# Mutational analysis of a minibinder directed against TonB

The target is TonB from Mariniradius, possibly a single domain of the protein: MKTKLIITALLTAAMFYAFPSTAHETAKSKETVQQQVDEMPVPPGGMEGWINYFKNNLKYPEAAKKNGVEGMVMLSFIVRKDGSVSDVQVLRGIGAGCDEEAVRLLTNSEKWTPGKKENKPVDVEMKLPVQFKL

The starting design is a 68-residue minibinder: METEEERRKRRERILIKENEKMEKIYDEIFKEIEELDISDEIKEKLIIKLYLRQMKYFMRFYAALKNQ

Predicted structure:
Amino acid sequence: MKTKLIITALLTAAMFYAFPSTAHETAKSKETVQQQVDEMPVPPGGMEGWINYFKNNLKYPEAAKKNGVEGMVMLSFIVRKDGSVSDVQVLRGIGAGCDEEAVRLLTNSEKWTPGKKENKPVDVEMKLPVQFKL
Amino acid sequence: METEEERRKRRERILIKENEKMEKIYDEIFKEIEELDISDEIKEKLIIKLYLRQMKYFMRFYAALKNQ
């Protein structure tokens, strides 16, 4: 079928539609948590380390397995200037225990590389999807 | 006049909607990879690369959105 074309097109599109947003020196943030930063927080081990952490530590809830529940749980949290994670909230859940498992994975992760503004670590609000795929 | 909280919520809705679109696309690719006549080892490597690209796209999209 057109499988190779579809895979190639989607990988190319993802690279092509990437919108790197670099240095913003602005901004009088109204809060201690920065919304505009020069560098976004990085999970422990980078994105590859995060994927490996997820792969090795996710415990698919039995209720979700039984009911065929799949999808992405969207988390919101703060990466503090010391790399710790705080204020974890579920923005979009899929239920069946997956939301709680996503929170557990994030909360138990090692320290993150904090975001930076003007070369200083700052507290940054982050959002991150956690994939549940059977 | 949009407050900071309203801007954050608008960005949240945009991000969630974009992630849902990407999830559908990546699910289709995942299914295509599973149907290939190749070893399970190669399938696993491709799926890991696919997920990595999805995450990189998400982070770049989110970073750009925060600057609006």

The site combines target strands (G71 to M74, L91 and R92, and V124 to Q131), a helix bearing M47, I51 and K55, and loop residues including Q35, M40 and K133. The binder's first helix lies mainly against the strands, while its second reaches both the strands and the target helix. All structures and binding outcomes here are computed, and none is measured. Each mutant is built on the running best, initially the starting design, and compared with it.

## 1. N19K

Binder N19, in the first helix, rests against target M74. Under N19K, predicted affinity falls steeply, and the model cannot place the binder reliably. A positive charge is probably unwelcome beside methionine, on a face that also carries target R92 and K127.

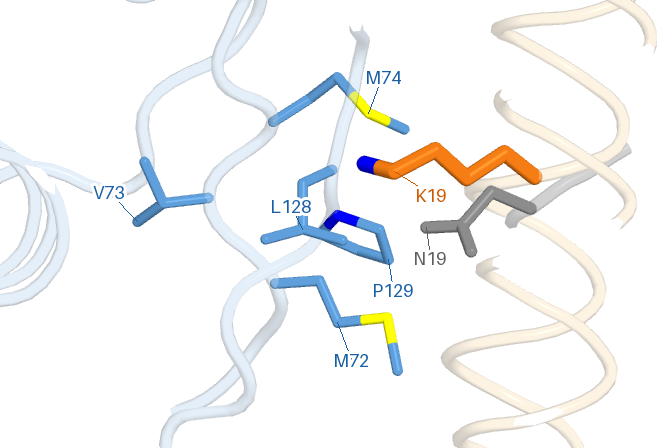
N19K near target M72, M74 and P129, with the old side chain in gray, the new one in orange and target residues in blue. Only one of the repeated predictions is pictured each time, with dashes for its possible hydrogen bonds; the description keeps to bonds found in a majority of the models.

## 2. L15D

Binder L15, one turn earlier, lies against target K127. L15D is likely a major setback, with no dependable complex predicted. Although aspartate could in principle pair with lysine, the result suggests that this position needs to cover the lysine's hydrocarbon stem, which a short, charged side chain does poorly.

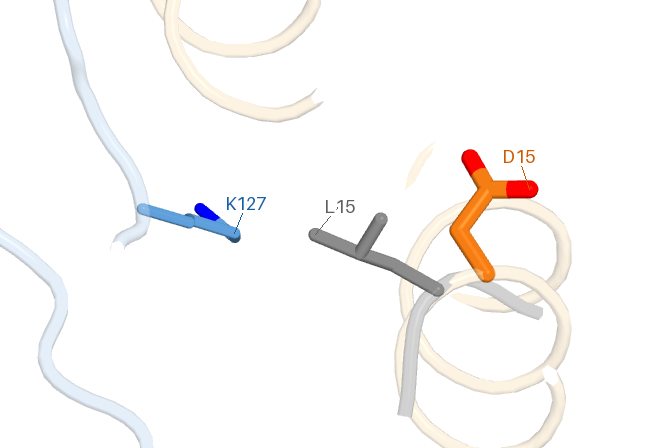
L15D beside target K127.

## 3. E44V

Binder E44, in the second helix, forms a salt bridge with target K55. For E44V, the computed verdict is a heavy loss. No convincing arrangement emerges, plausibly because valine cannot replace the charge pairing and is also a poorer helix former.

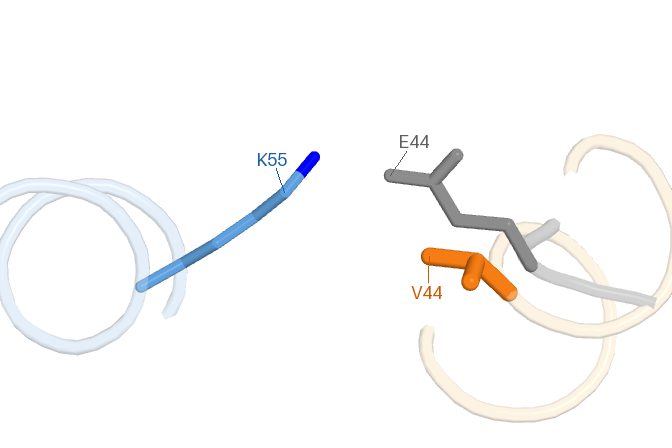
E44V beside target K55.

## 4. L52F+R60L

In the binder's second helix, L52 contacts target M47 and I51, while R60 only grazes target F19. In the L52F+R60L variant, the predicted interaction is greatly weakened, and the binder's placement becomes uncertain. Phenylalanine may crowd the target helix, but its effect cannot be separated from the loss of the arginine.

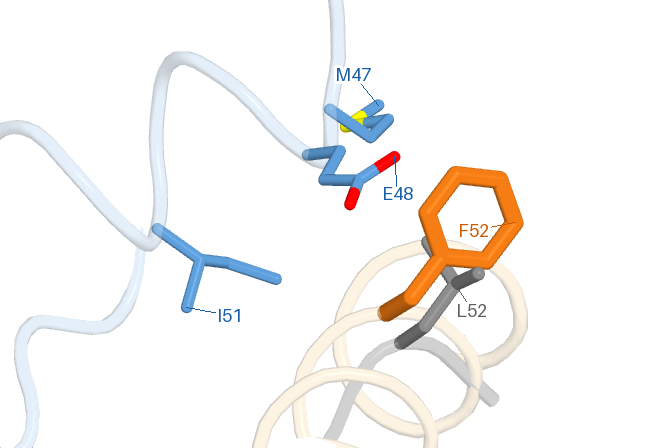
L52F with target M47, E48 and I51.

## 5. L36E+F58L

Binder L36, in the connecting loop, touches target T3, and binder F58 lies across target M74, K127, L128 and P129. Once L36E+F58L is made, the modelled interaction is severely undermined, leaving no trustworthy pose. Losing a broad aromatic surface over the strands is a plausible cause, although the new loop charge may also contribute.

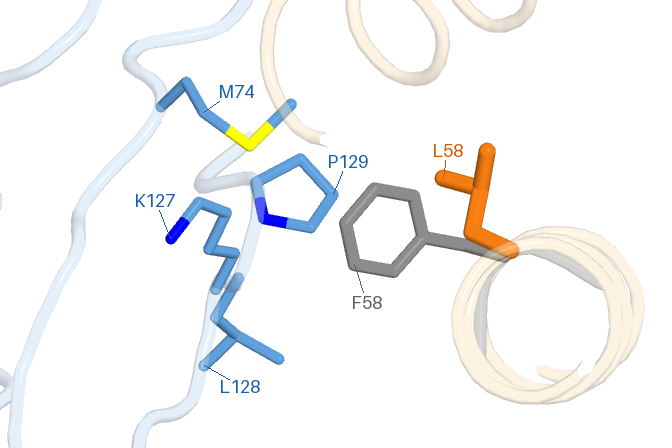
F58L with target M74, K127, L128 and P129.

## 6. A64Y

Binder A64, late in the second helix, makes only marginal contact with target F19 and S21. According to the structural model, A64Y decreases binding. The tyrosine finds no consistent partner, the binder shifts, and its K66 loses both packing and a hydrogen bond with target Q35. The added bulk seems to disturb a neighboring contact without supplying a replacement.

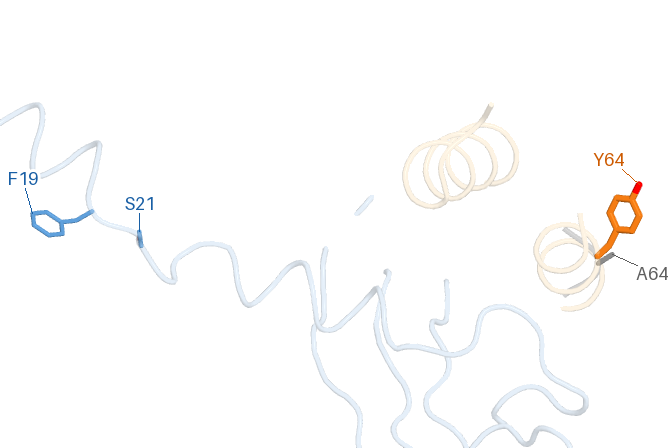
A64Y near target F19 and S21.

## 7. M55L

Binder M55 sits between the target's helix and strand, touching M47, L128 and P129. Under M55L, predicted affinity moves upward. Leucine contacts target M47 and I51, and binder K56 now also meets M47. A less flexible side chain that favors helices may fit this nonpolar patch more economically. M55L is carried forward in the running best.

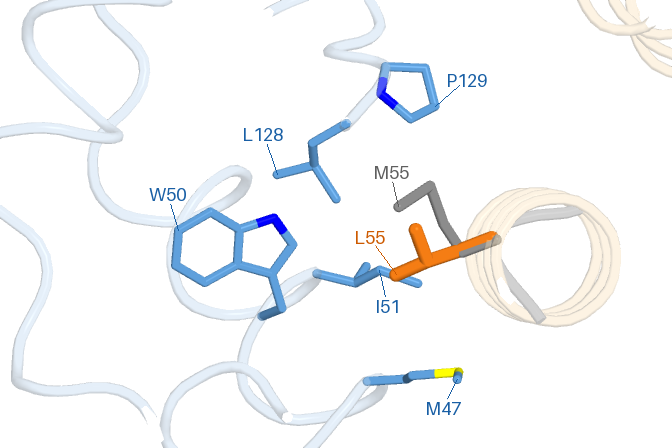
M55L among target M47, W50, I51, L128 and P129.

## 8. M59Q

Binder M59, one turn along the second helix, contacts target M47 and M126. M59Q is likely a severe setback, as the model settles on no reliable complex. Glutamine is close to methionine in size, so the probable cost lies in burying a polar amide between nonpolar side chains.

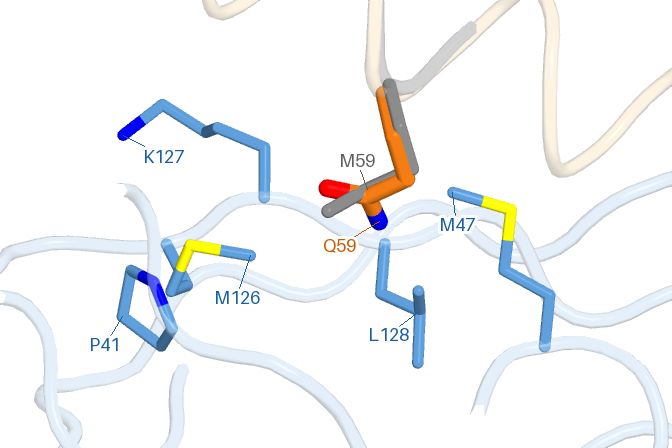
M59Q with target M47, M126 and L128.

## 9. E12L+K66L

Binder E12 touches target L91 and forms a salt bridge with K127, though it lies near the like-charged E125. Binder K66 rests on target Q35 and M40, hydrogen bonding to Q35 and the E125 backbone. The predicted verdict on E12L+K66L is a large loss, without a credible pose. Leucine can make none of these polar interactions, which probably outweighs any relief of repulsion. Either mutation, or both, could be responsible.

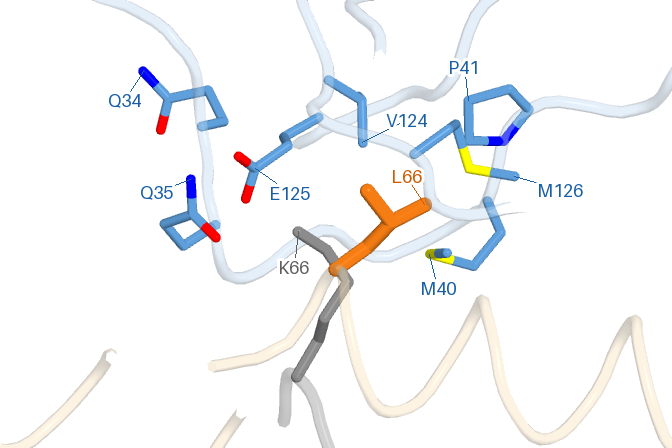
K66L with target Q35, M40 and E125.

## 10. L52A

Binder L52 lies against M47 and I51 of the target helix. In the L52A variant, the predicted interaction is essentially preserved. Alanine touches target M47 and E48 in a shifted pose. Binder I48 trades target K55 for I51 and N52, and binder I16 gains contact with target R92. Meanwhile, binder E23 loses its hydrogen bond to the target M72 backbone, and binder F30 leaves target K133. These changes appear to cancel, suggesting that leucine's bulk is dispensable here. The running best keeps L52.

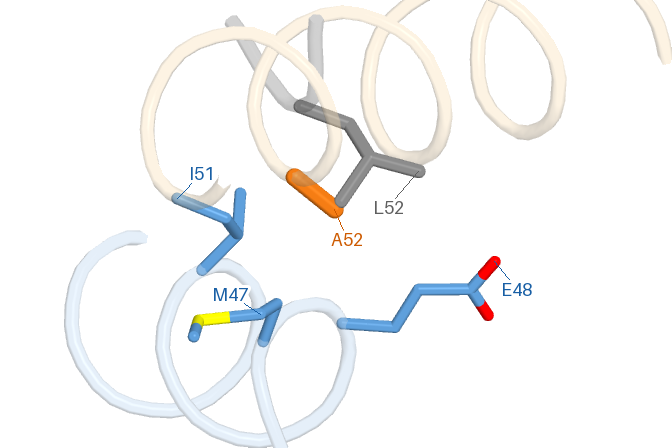
L52A with target M47, E48 and I51.

## 11. E44Y

Binder E44 remains paired with target K55 in the running best. Once E44Y is made, the computed interaction is badly undermined, and no well-defined complex results. Valine and tyrosine differ greatly in size and shape, so their shared outcome points to the missing negative charge.

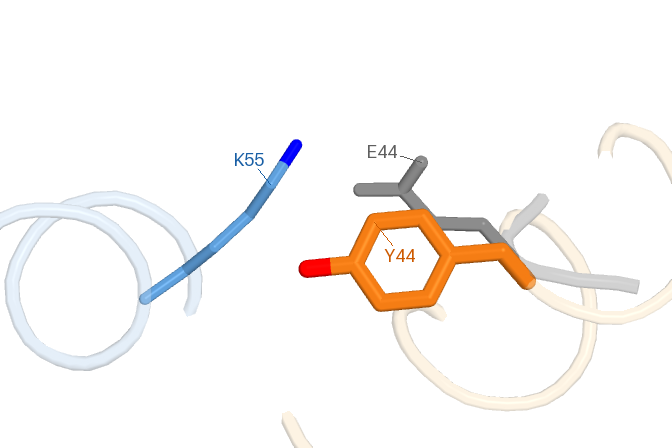
E44Y beside target K55.

## 12. Y51V

Binder Y51, in the second helix, leans on target Q131. According to the structural model, Y51V sharply decreases binding and leaves the binder's position unresolved. Valine is probably too short to reach the target strand, and it lacks both the flat ring and the hydroxyl.

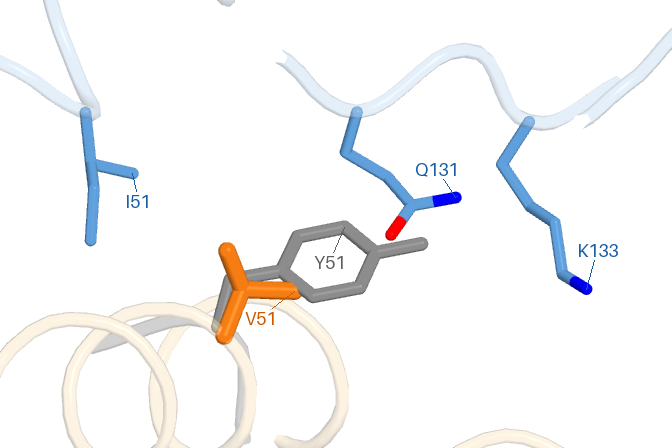
Y51V near target I51, Q131 and K133.

## 13. M59S

Binder M59 spans target M47 and M126. Under M59S, predicted affinity drops far below that of the running best, with no secure placement. Serine would leave a gap as well as introduce polarity. Together with M59Q, this suggests a need for substantial nonpolar surface at this position.

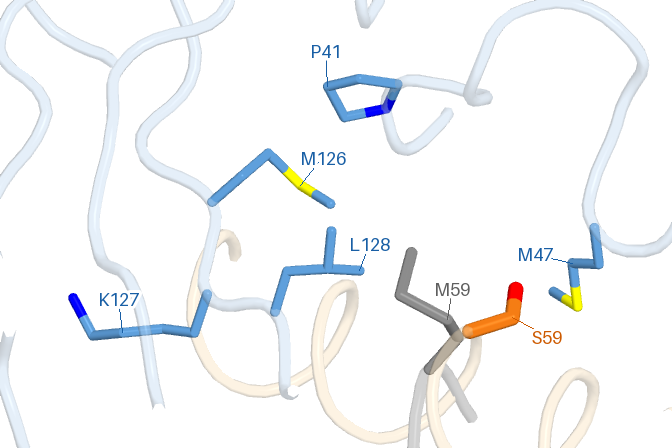
M59S with target M47, M126 and L128.

## 14. L52T

Binder L52 still contacts target M47 and I51. L52T is likely an improvement in binding. Threonine meets target M47 and E48 as the pose shifts, binder I48 gains target E48 and N52, and binder E44 now packs against target K55. A compact, partly polar residue may suit this edge of the nonpolar patch. Alanine reaches the same partners without a gain, however, so the contacts only partly explain the result. L52T joins M55L in the running best.

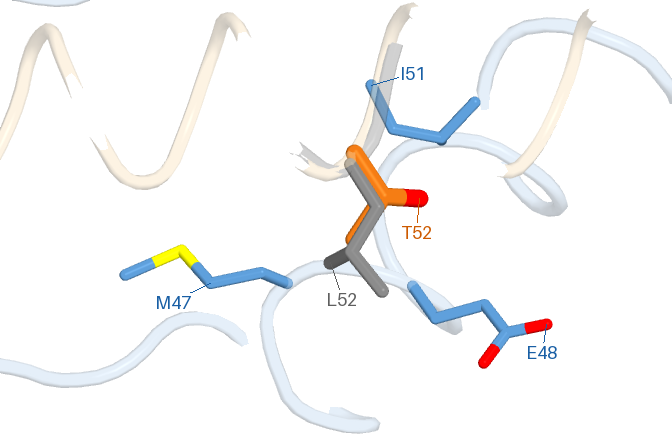
L52T with target M47, E48 and I51.

## 15. I16F+Y57R

Binder I16, in the first helix, rests on target R92, and binder Y57, in the second, touches target A14. The modelled verdict on I16F+Y57R is a large loss. Phenylalanine contacts target A18 instead of R92, and arginine has no lasting partner. In the shifted pose, binder E12 moves away from target L91 and E125, and binder E44 loses its packing on target K55. The binder appears less well seated, though neither mutation can be singled out.

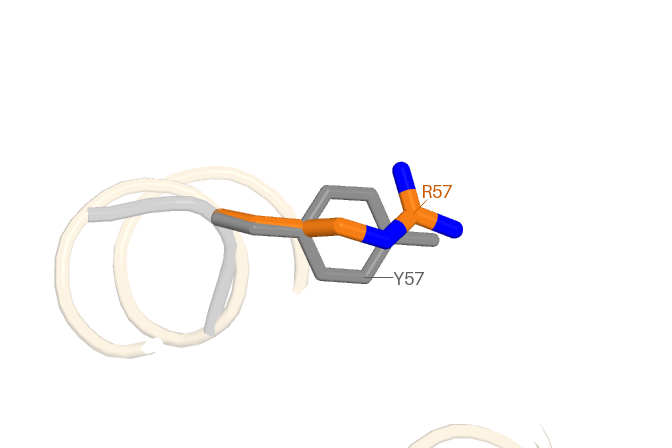
Y57R, with no target residue close enough to be drawn.

## 16. N19M+M59W

Binder N19 touches target M74, and binder M59 touches target M47 and M126. In the N19M+M59W variant, the predicted interaction is strengthened. The new methionine spreads over target M72, M74, R92 and P129. The tryptophan reaches target P43, M47, W112, M126 and L128, and hydrogen bonds to the K127 backbone.

The pose shifts, bringing binder M22 onto target M72 and binder Y26 onto target Q131 and K133. The binder gives up E20's salt bridge to target R92, along with the packing of E12 on target K127 and E44 on target K55. Greater nonpolar burial probably outweighs these losses, consistent with the poor showing of lysine at 19 and of glutamine and serine at 59. Neither mutation is tested alone, so the gain belongs to the pair, and both enter the running best.

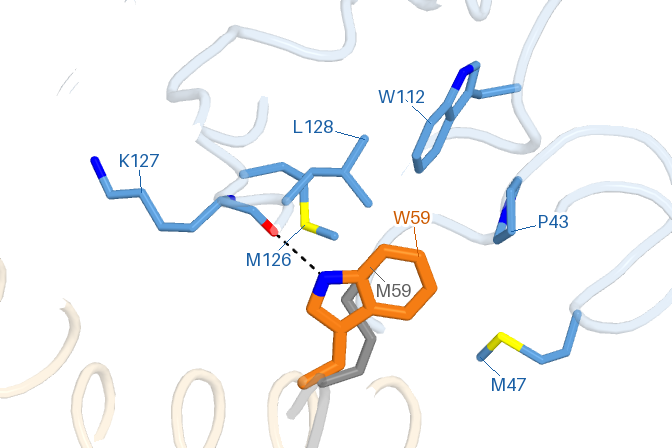
M59W among target P43, M47, W112, M126, K127 and L128.

## 17. I48V

Binder I48, in the second helix, lies against target K55. Once I48V is made, the predicted interaction stays about as it is in the running best. Valine keeps the same contact, suggesting that isoleucine's extra carbon adds little. The running best retains I48.

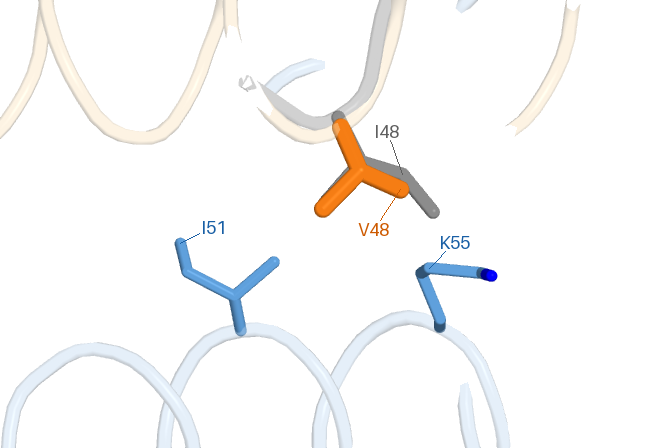
I48V near target I51 and K55.

## 18. K56E+A63F

In the binder's second helix, K56 contacts target M47 and A63 contacts target M40. According to the structural model, K56E+A63F decreases binding. Glutamate still touches M47, while phenylalanine extends from M40 to target V124 and M126. As the pose shifts, binder I48 gains target E48 and binder W59 gains M40, but binder M22 leaves target M72 and binder Y26 leaves target K133. The ring may pry the first helix away, although the charge reversal could equally be responsible. Neither mutation is kept.

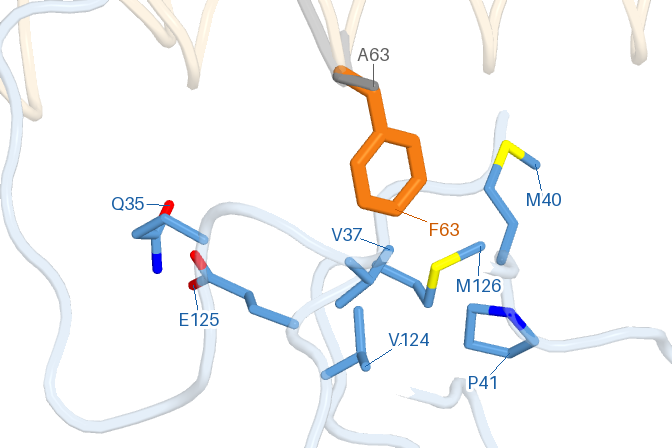
A63F with target M40, V124 and M126.

## The final design and the preferences of the site

The best design overall carries N19M+L52T+M55L+M59W. It has a confidently modelled interface and is predicted to bind far better than the starting design.

Its sequence is: METEEERRKRRERILIKEMEKMEKIYDEIFKEIEELDISDEIKEKLIIKLYTRQLKYFWRFYAALKNQ

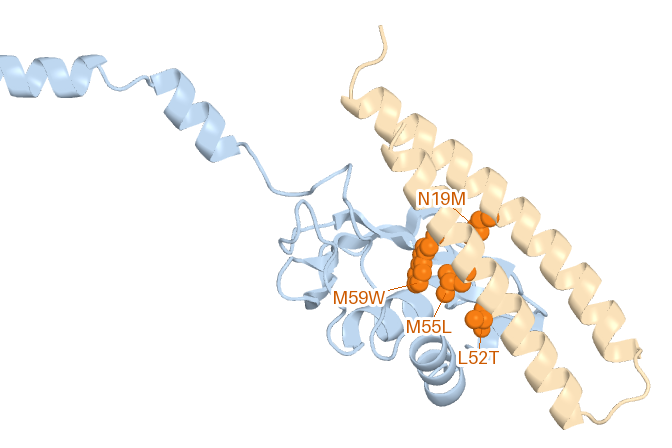
The final complex, with the target in pale blue, the binder in pale orange and side chains that differ from the start as orange spheres.

The predictions favor a nonpolar center with specific polar contacts around it. On the binder's second helix, this means leucine at 55, which in the final model meets target M47, L128 and P129, and a large hydrophobic residue at 59 between target M47 and M126. On the first helix, it means leucine at 15 over target K127 and an uncharged side chain at 19 over target M74. Tryptophan at 59 and methionine at 19 are supported as a pair. The ring of binder Y51 against target Q131 also appears important, as may that of binder F58, which is changed only alongside another mutation.

At the rim, the predictions favor glutamate at binder position 44 opposite target K55 and a compact residue, preferably threonine, at 52. Position 48 accepts isoleucine or valine. Binder E12 and K66, facing target K127 and Q35 respectively, are best retained, although the evidence concerns them jointly. The models disfavor aspartate at 15, lysine at 19, small or amide-bearing polar residues at 59, and loss of the acid at 44. Added aromatic bulk at the margins also calls for caution, since it lowers predicted binding at 64 and features in unfavorable pairs at 16, 52 and 63.